# A nanobody against ribonuclease VapC

The target is ribonuclease VapC from an Actinomycetes bacterium: MLESVLLDSSAVIAFYNSGDKHHKKIVADISQTSAKFLISTITLTESMVAAFKVSEKESERMLQELTRGFEPFIEVTSQIAMAAAKLRAKTGLATPDAIISASASATGAMLWTFDKALAKAHNGSRLIGS

The starting binder is a nanobody of 121 residues: QVQLVESGGGSVQAGGSLRLSCAASGYTDRIFFMAWFRQAPGKGDERVAVIFIGPGAPNYADSVKGRFTISQDNAKNTVYLQMNSLKPEDTALYYCASYAKRGGYSNIYNWGQGTQVTVSS

Predicted starting complex, target first:
Amino acid sequence: MLESVLLDSSAVIAFYNSGDKHHKKIVADISQTSAKFLISTITLTESMVAAFKVSEKESERMLQELTRGFEPFIEVTSQIAMAAAKLRAKTGLATPDAIISASASATGAMLWTFDKALAKAHNGSRLIGS
Amino acid sequence: QVQLVESGGGSVQAGGSLRLSCAASGYTDRIFFMAWFRQAPGKGDERVAVIFIGPGAPNYADSVKGRFTISQDNAKNTVYLQMNSLKPEDTALYYCASYAKRGGYSNIYNWGQGTQVTVSS
């Protein structure tokens, strides 16, 4: 069975930004791993913010790139939303992080993150920044 | 499907340079990364460089870091391997591969035929 990896928003942002201090690390890790790489639609939201601030043309380019890499995106279903609410109530994670954690659990994917708090809160994560 | 055609191989003396090209055609819009592999006589395949087509981000095998550069053109359908400071141990059949999502979560490699690089001392 092919392993699945869900990338959090920080990993995706770093992957597409050569100036990010984590860029070389995430590029290397993705290139060395035979896995299905997944993202949540909440990560689509978070990854697109900077592109929309630049221009409509840049937003179109970035969406095309995210689609090339990660389609189909993992939807925030009501089941995932309920699991995220429970997790946030228990751990205090911010809502996007709770949704990302719940999405990794729902898909059986290992969560890759540079965020120490998310890595600590999510069972079955890889902290790729340490 | 994706078809890959390599070019630019040949013979060069040690210390020289070559630039390989890999042109992709067909259904290229789903290519996630392209890579260069080499196979030297009596050795297994080595992936020497990879480039993610979207961000243009490269990664290299340790054996070629600092000497080889992978790049892509503006259309992102052709990748290049600039090989500098060539050594006799770089002698190999060089071939490119593409890695793409086929549908859903299925993934597929496509392989080129290869181009020979020979480095003489």

All structures and binding effects described here are computed rather than measured, and may be mistaken. Residues are numbered sequentially along each chain, not by an antibody scheme.

The site combines nonpolar side chains with accessible backbone. Target Phe15, Val27, Ile30 and Gly69, all in helices, form a patch covered by binder Phe32 and Phe52, from the first two complementarity-determining regions (CDRs). Around it, the backbone of binder Asp29 and Ile31 hydrogen-bonds to target Arg68, and framework Arg47 bonds to the backbone of target Ser31. In CDR3, Tyr105 rests on target Lys36, Leu38 and Pro72.

Each round mutates the template, meaning the best design so far, and is compared with it.

## Round 1: Gly54 to Thr

Mutating Gly54 to Thr in CDR2 gives a poorer predicted binder. The glycine only grazes target Glu65 and Arg68, and the variant cannot be placed reliably on the target. Threonine's branched side chain may crowd the loop or restrict a backbone shape that glycine allows. The template is unchanged.

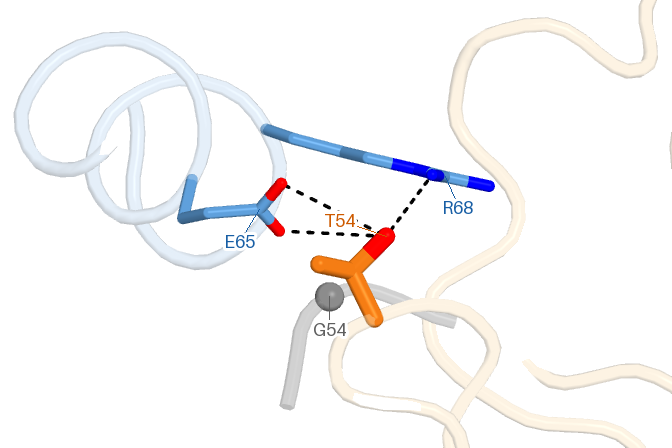
Gly54 to Thr, with the old residue in gray, the new in orange, and target Glu65 and Arg68 in blue. Here and below, any dashes link polar atoms that lie close in one sampled model; the description keeps to bonds found in a majority of the models.

## Round 2: Phe32 to Tyr

With Phe32 to Tyr in CDR1, the nanobody is predicted to bind more weakly. Phenylalanine lies against target Phe15, Ile30 and Gly69, while the tyrosine variant has no dependable modelled position. The only addition is a hydroxyl, which may find neither room nor a hydrogen-bond partner in this nonpolar patch. Phe32 stays.

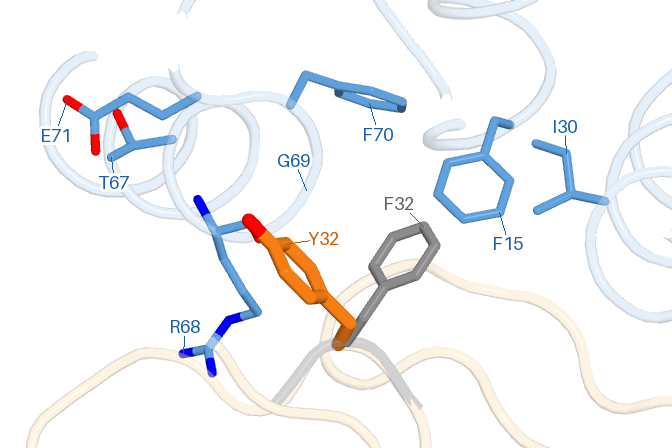
Phe32 to Tyr, overlaid on the earlier design's pose, with target residues including Phe15, Ile30 and Gly69.

## Round 3: Pro58 to Thr

Pro58 to Thr, in CDR2, is predicted to boost binding. Both residues merely brush target Val27, so direct contact does not explain the gain. Elsewhere, binder Arg47 now leans against target Gln32, perhaps because removing proline's constraint lets the nanobody settle differently. The variant becomes the template.

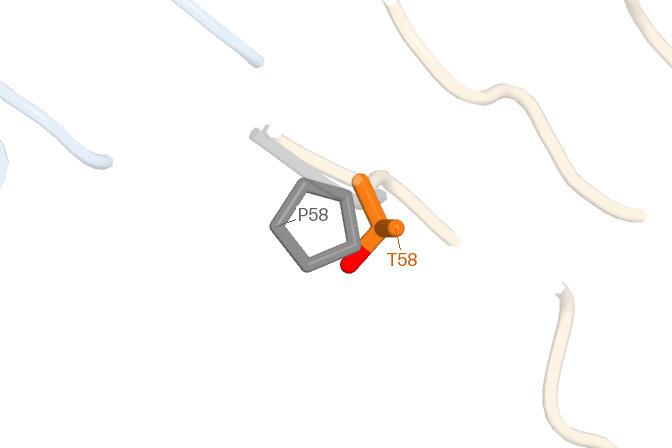
Pro58 to Thr, with no target residue close enough to be drawn.

## Round 4: Pro55 to Lys

Changing Pro55 to Lys in CDR2 makes a far poorer predicted binder. Proline fits against the rings of target Phe15 and Tyr16; with lysine, no convincing complex emerges. A long, charged chain probably suits this aromatic surface less than a compact ring, and may also loosen the loop. The mutation is dropped.

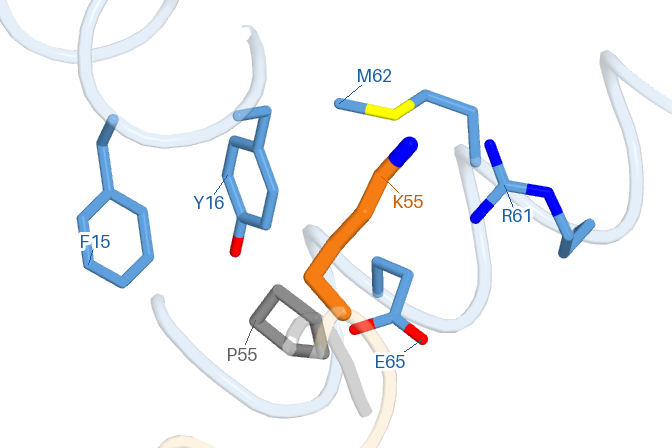
Pro55 to Lys beside target Phe15, Tyr16, Arg61, Met62 and Glu65.

## Round 5: Ala57 to Ile and Lys101 to Asn

Together, Ala57 to Ile in CDR2 and Lys101 to Asn in CDR3 yield a better predicted binder. Alanine reaches only target Val27, whereas the larger isoleucine also meets Phe15 and His23. At binder position 101, lysine's contact with target Phe70 gives way to hydrogen bonds from asparagine to the backbone of target Phe37 and Gly69.

Binder Gly103 gains a backbone hydrogen bond to target Lys36, and binder Tyr109 a contact with target Ser34. Binder Pro55 and Tyr105 ease away from target Tyr16 and Pro72, respectively. Fuller nonpolar coverage and an amide paired with backbone could each help, but their effects cannot be separated here. Both mutations enter the template.

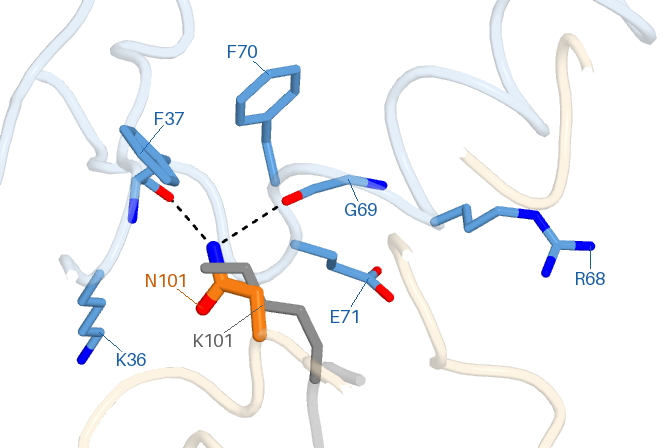
Lys101 to Asn among target residues including Phe37, Gly69 and Phe70.

## Round 6: Asp29 to Ile and Phe32 to Gln

The CDR1 pair Asp29 to Ile and Phe32 to Gln is predicted to diminish binding sharply. In the template, Asp29 only skims target Arg68, while Phe32 sits against target Phe15, Gly69 and Phe70. The variant's placement is uncertain. Trading a well-packed ring for a polar amide is a plausible cause, though the other mutation may contribute. Neither is kept.

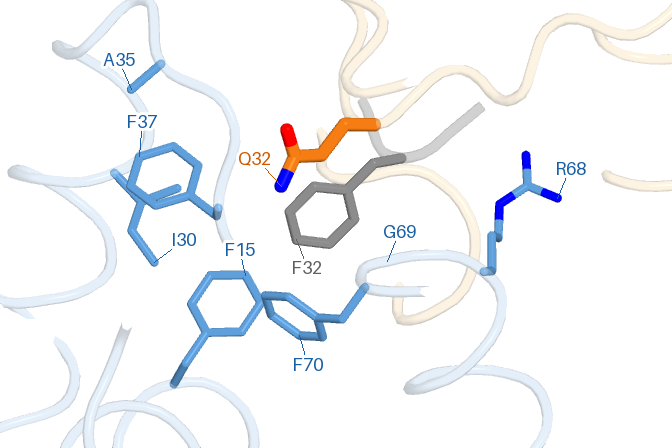
Phe32 to Gln, with target Phe15, Ile30, Gly69 and Phe70 among the residues drawn.

## Round 7: Thr28 to Ile and Phe32 to Leu

A variant carrying Thr28 to Ile and Phe32 to Leu, both in CDR1, is predicted to bind much more weakly. Position 28 remains at the fringe of target Arg68. Leucine gives up the ring's close packing and makes only glancing contact with target Ile30, Phe37 and Gly69. Binder Pro55 regains target Tyr16, but the bond from binder Gly103 to target Lys36 disappears. Nonpolar character alone may be insufficient at position 32, although the paired mutation prevents a firm conclusion. Both are discarded.

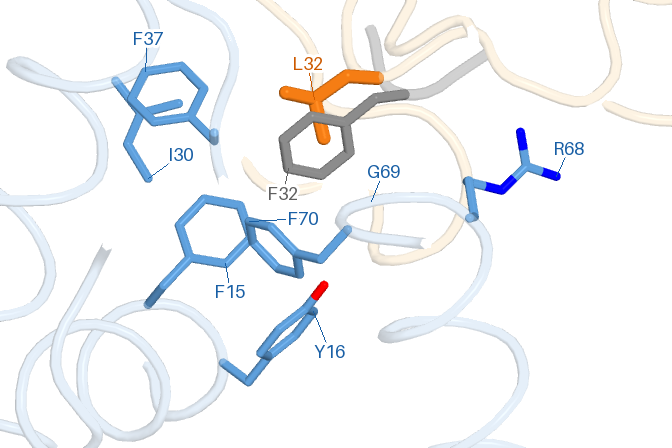
Phe32 to Leu near target residues including Phe15, Ile30, Phe37 and Gly69.

## Round 8: Phe33 to Tyr

Phe33 to Tyr, in CDR1, leaves predicted binding about the same. The phenylalanine has no consistent target contact, and tyrosine just reaches target Ser31. Binder Ile53, Asn101 and Ile108 gain packing against target Arg68, Phe37 and Leu2, respectively, without evident benefit. A hydroxyl is probably tolerated here because the position lies at the margin of the interface. The template keeps Phe33.

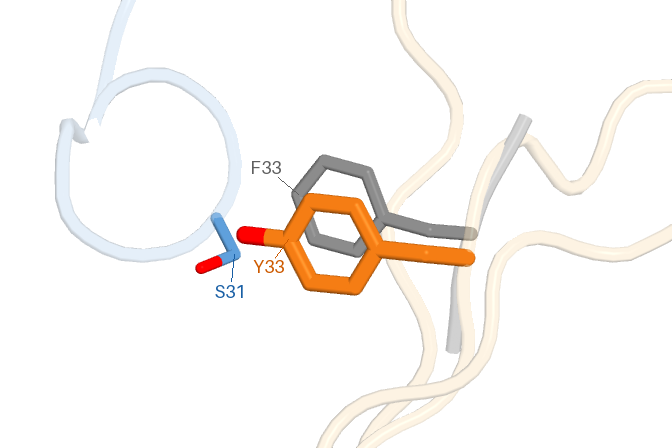
Phe33 to Tyr next to target Ser31.

## Round 9: Phe32 to Val

On its own, Phe32 to Val produces a poorer predicted binder. The short CDR1 side chain hardly reaches target Arg68 and Gly69, where the ring spans target Phe15, Gly69 and Phe70. Binder Gly103 also loses its hydrogen bond. Since valine is nonpolar too, the result suggests that the ring's size and shape matter. Phe32 is retained.

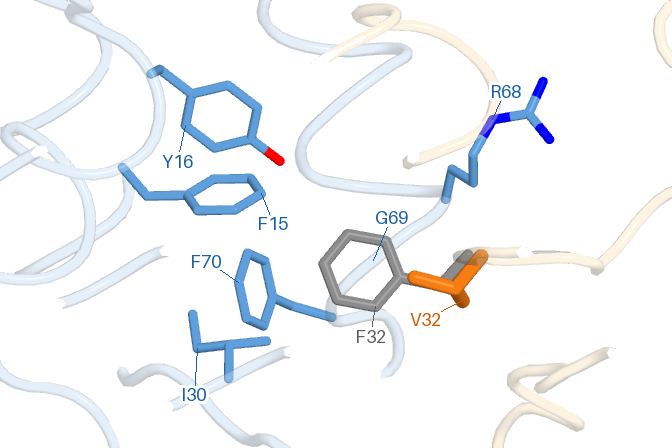
Phe32 to Val with target Phe15, Tyr16, Ile30, Arg68, Gly69 and Phe70.

## Round 10: Asn101 to Ile

Asn101 to Ile in CDR3 is predicted to diminish binding greatly. Isoleucine's side chain cannot replace the hydrogen bonds to the backbone of target Phe37 and Gly69, and only grazes the latter. Binder Gly103 and Tyr109 also lose their contacts with target Lys36 and Ser34. The amide appears to anchor this part of CDR3, and it stays in the template.

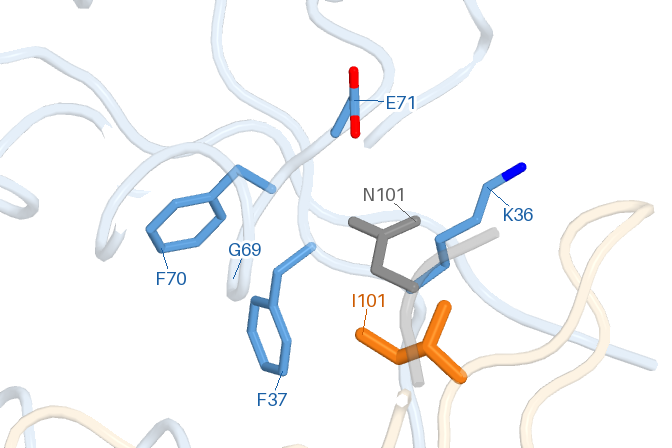
Asn101 to Ile facing target Lys36, Phe37, Gly69, Phe70 and Glu71.

## Round 11: Pro55 to Gly

After Pro55 to Gly in CDR2, the design is predicted to bind more weakly. In this template proline lightly touches target Tyr16 and Glu65; glycine keeps only the touch on Glu65, and the binder's Gly103 hydrogen bond is lost. With both lysine and glycine disfavored, proline may matter as much for loop shape as for contact. It is kept.

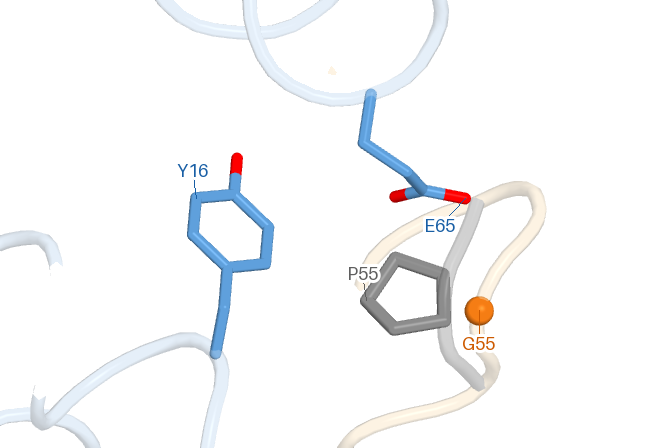
Pro55 to Gly alongside target Tyr16 and Glu65.

## Round 12: Tyr109 to Gln

Predicted binding is essentially unchanged by Tyr109 to Gln in CDR3. Close contact with target Ser34 becomes marginal. Binder Ile53 and Ile57 pick up target Arg68 and Tyr16, while binder Phe32 and Gly103 lose target Phe15 and Lys36. These shifts may offset one another, and the ring at position 109 seems dispensable. The template stands.

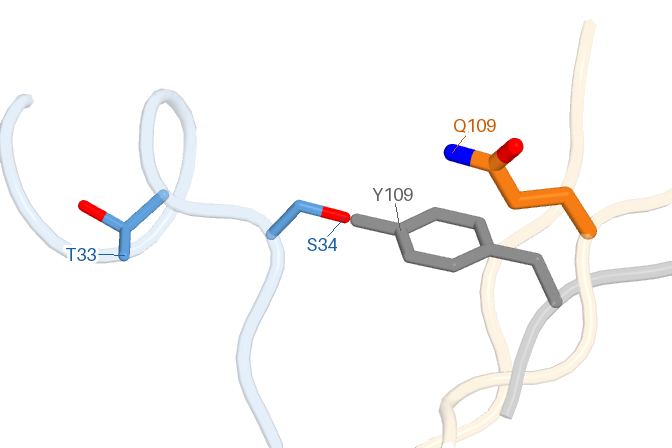
Tyr109 to Gln near target Thr33 and Ser34.

## Round 13: Phe32 to Arg and Tyr109 to Phe

Combining Phe32 to Arg in CDR1 with Tyr109 to Phe in CDR3 gives a much poorer predicted binder. The template's Phe32 contacts target Phe15, Gly69 and Phe70, and its Tyr109 meets target Ser34; the variant yields no trustworthy arrangement. Because position 109 tolerates glutamine, a charge in the nonpolar patch is the likelier cause, though it is not tested alone. Neither mutation is carried forward.

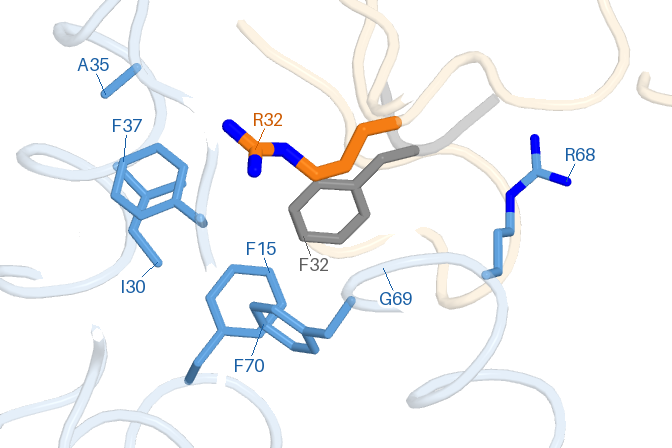
Phe32 to Arg amid target residues including Phe15, Gly69 and Phe70.

## Round 14: Arg30 to Ser

With Arg30 to Ser in CDR1, the nanobody is predicted to bind more tightly. Arginine's salt bridge to target Glu71 is replaced by a faint contact with target Arg68. Binder Ile108 gains packing against target Leu2, while binder Gly103 loses its hydrogen bond. These contacts do not readily explain the gain. Possibly the salt bridge is worth little, and removing a positive charge near target Arg68 helps. Ser30 joins the template.

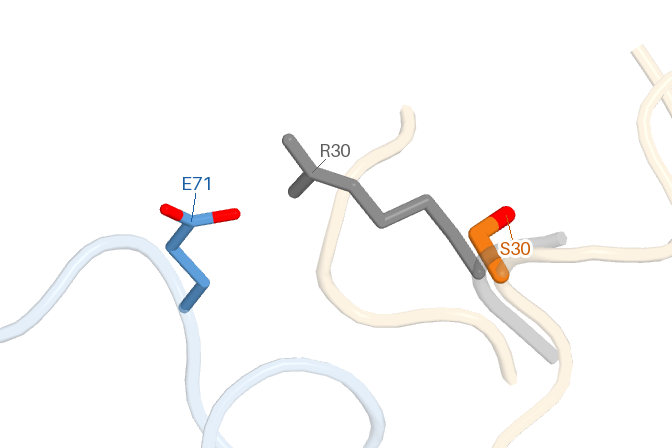
Arg30 to Ser beside target Glu71.

## Round 15: Ile108 to Pro

The CDR3 variant Ile108 to Pro is a better predicted binder. Isoleucine contacts target Leu2 and Lys36, whereas proline keeps only Leu2, and binder Ile57 parts from target Phe15. Added contact is therefore no explanation; proline may instead hold CDR3 in a shape suited to the site. The mutation is kept.

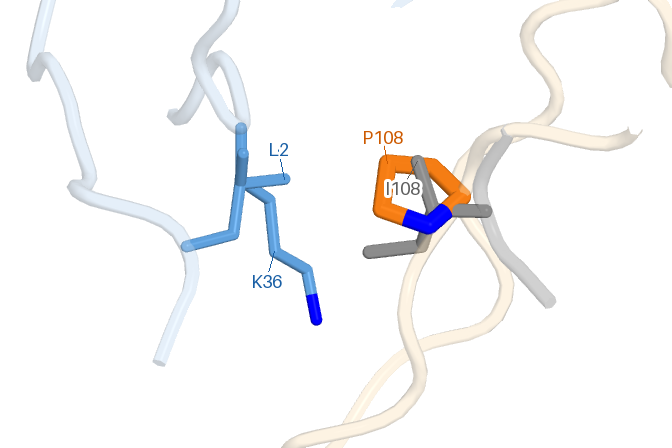
Ile108 to Pro with target Leu2 and Lys36.

## The resulting design

The best design overall comes from round 15 and is a far better predicted binder than the start. It carries Arg30 to Ser, Ala57 to Ile, Pro58 to Thr, Lys101 to Asn and Ile108 to Pro, and its interface is modelled with confidence.

Its sequence is: QVQLVESGGGSVQAGGSLRLSCAASGYTDSIFFMAWFRQAPGKGDERVAVIFIGPGITNYADSVKGRFTISQDNAKNTVYLQMNSLKPEDTALYYCASYANRGGYSNPYNWGQGTQVTVSS

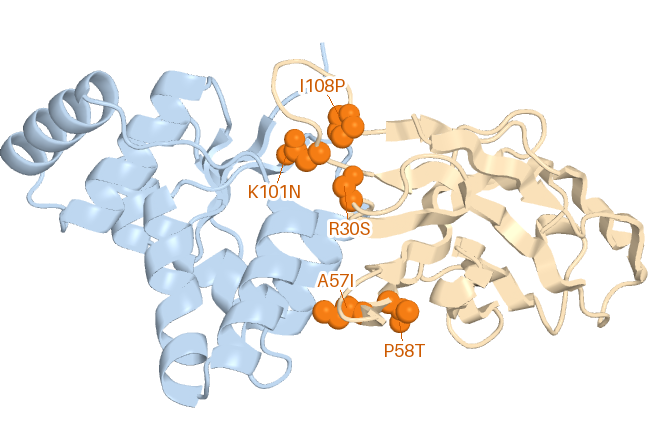
The whole final complex, with the target pale blue, the binder pale orange and the side chains that differ from the start as orange spheres.

## What this target wants from a binder

The predictions favor nonpolar cover over the target's helical patch. Binder Phe32 lies against target Phe15, Gly69 and Phe70, supported by binder Phe52 on target Phe15 and Ile30, and by binder Ile57 on target Val27.

Beside that patch, they favor hydrogen-bond partners for the target's backbone. Binder Asn101 and Tyr99 bond to it at Phe37, and framework Arg47 at Ser31 and Gln32. Of these, only position 101 is varied. The bond from binder Gly103 to target Lys36 is present in the final model but is a weak guide, since its loss accompanies poorer, unchanged and better predictions.

Elsewhere in the binder, the predictions prefer proline at 55 and 108, threonine over proline at 58, and serine over arginine at 30, while positions 33 and 109 show some latitude. They disfavor threonine at 54, lysine or glycine at 55, nonpolar isoleucine at 101, and every tested variant that gives up Phe32.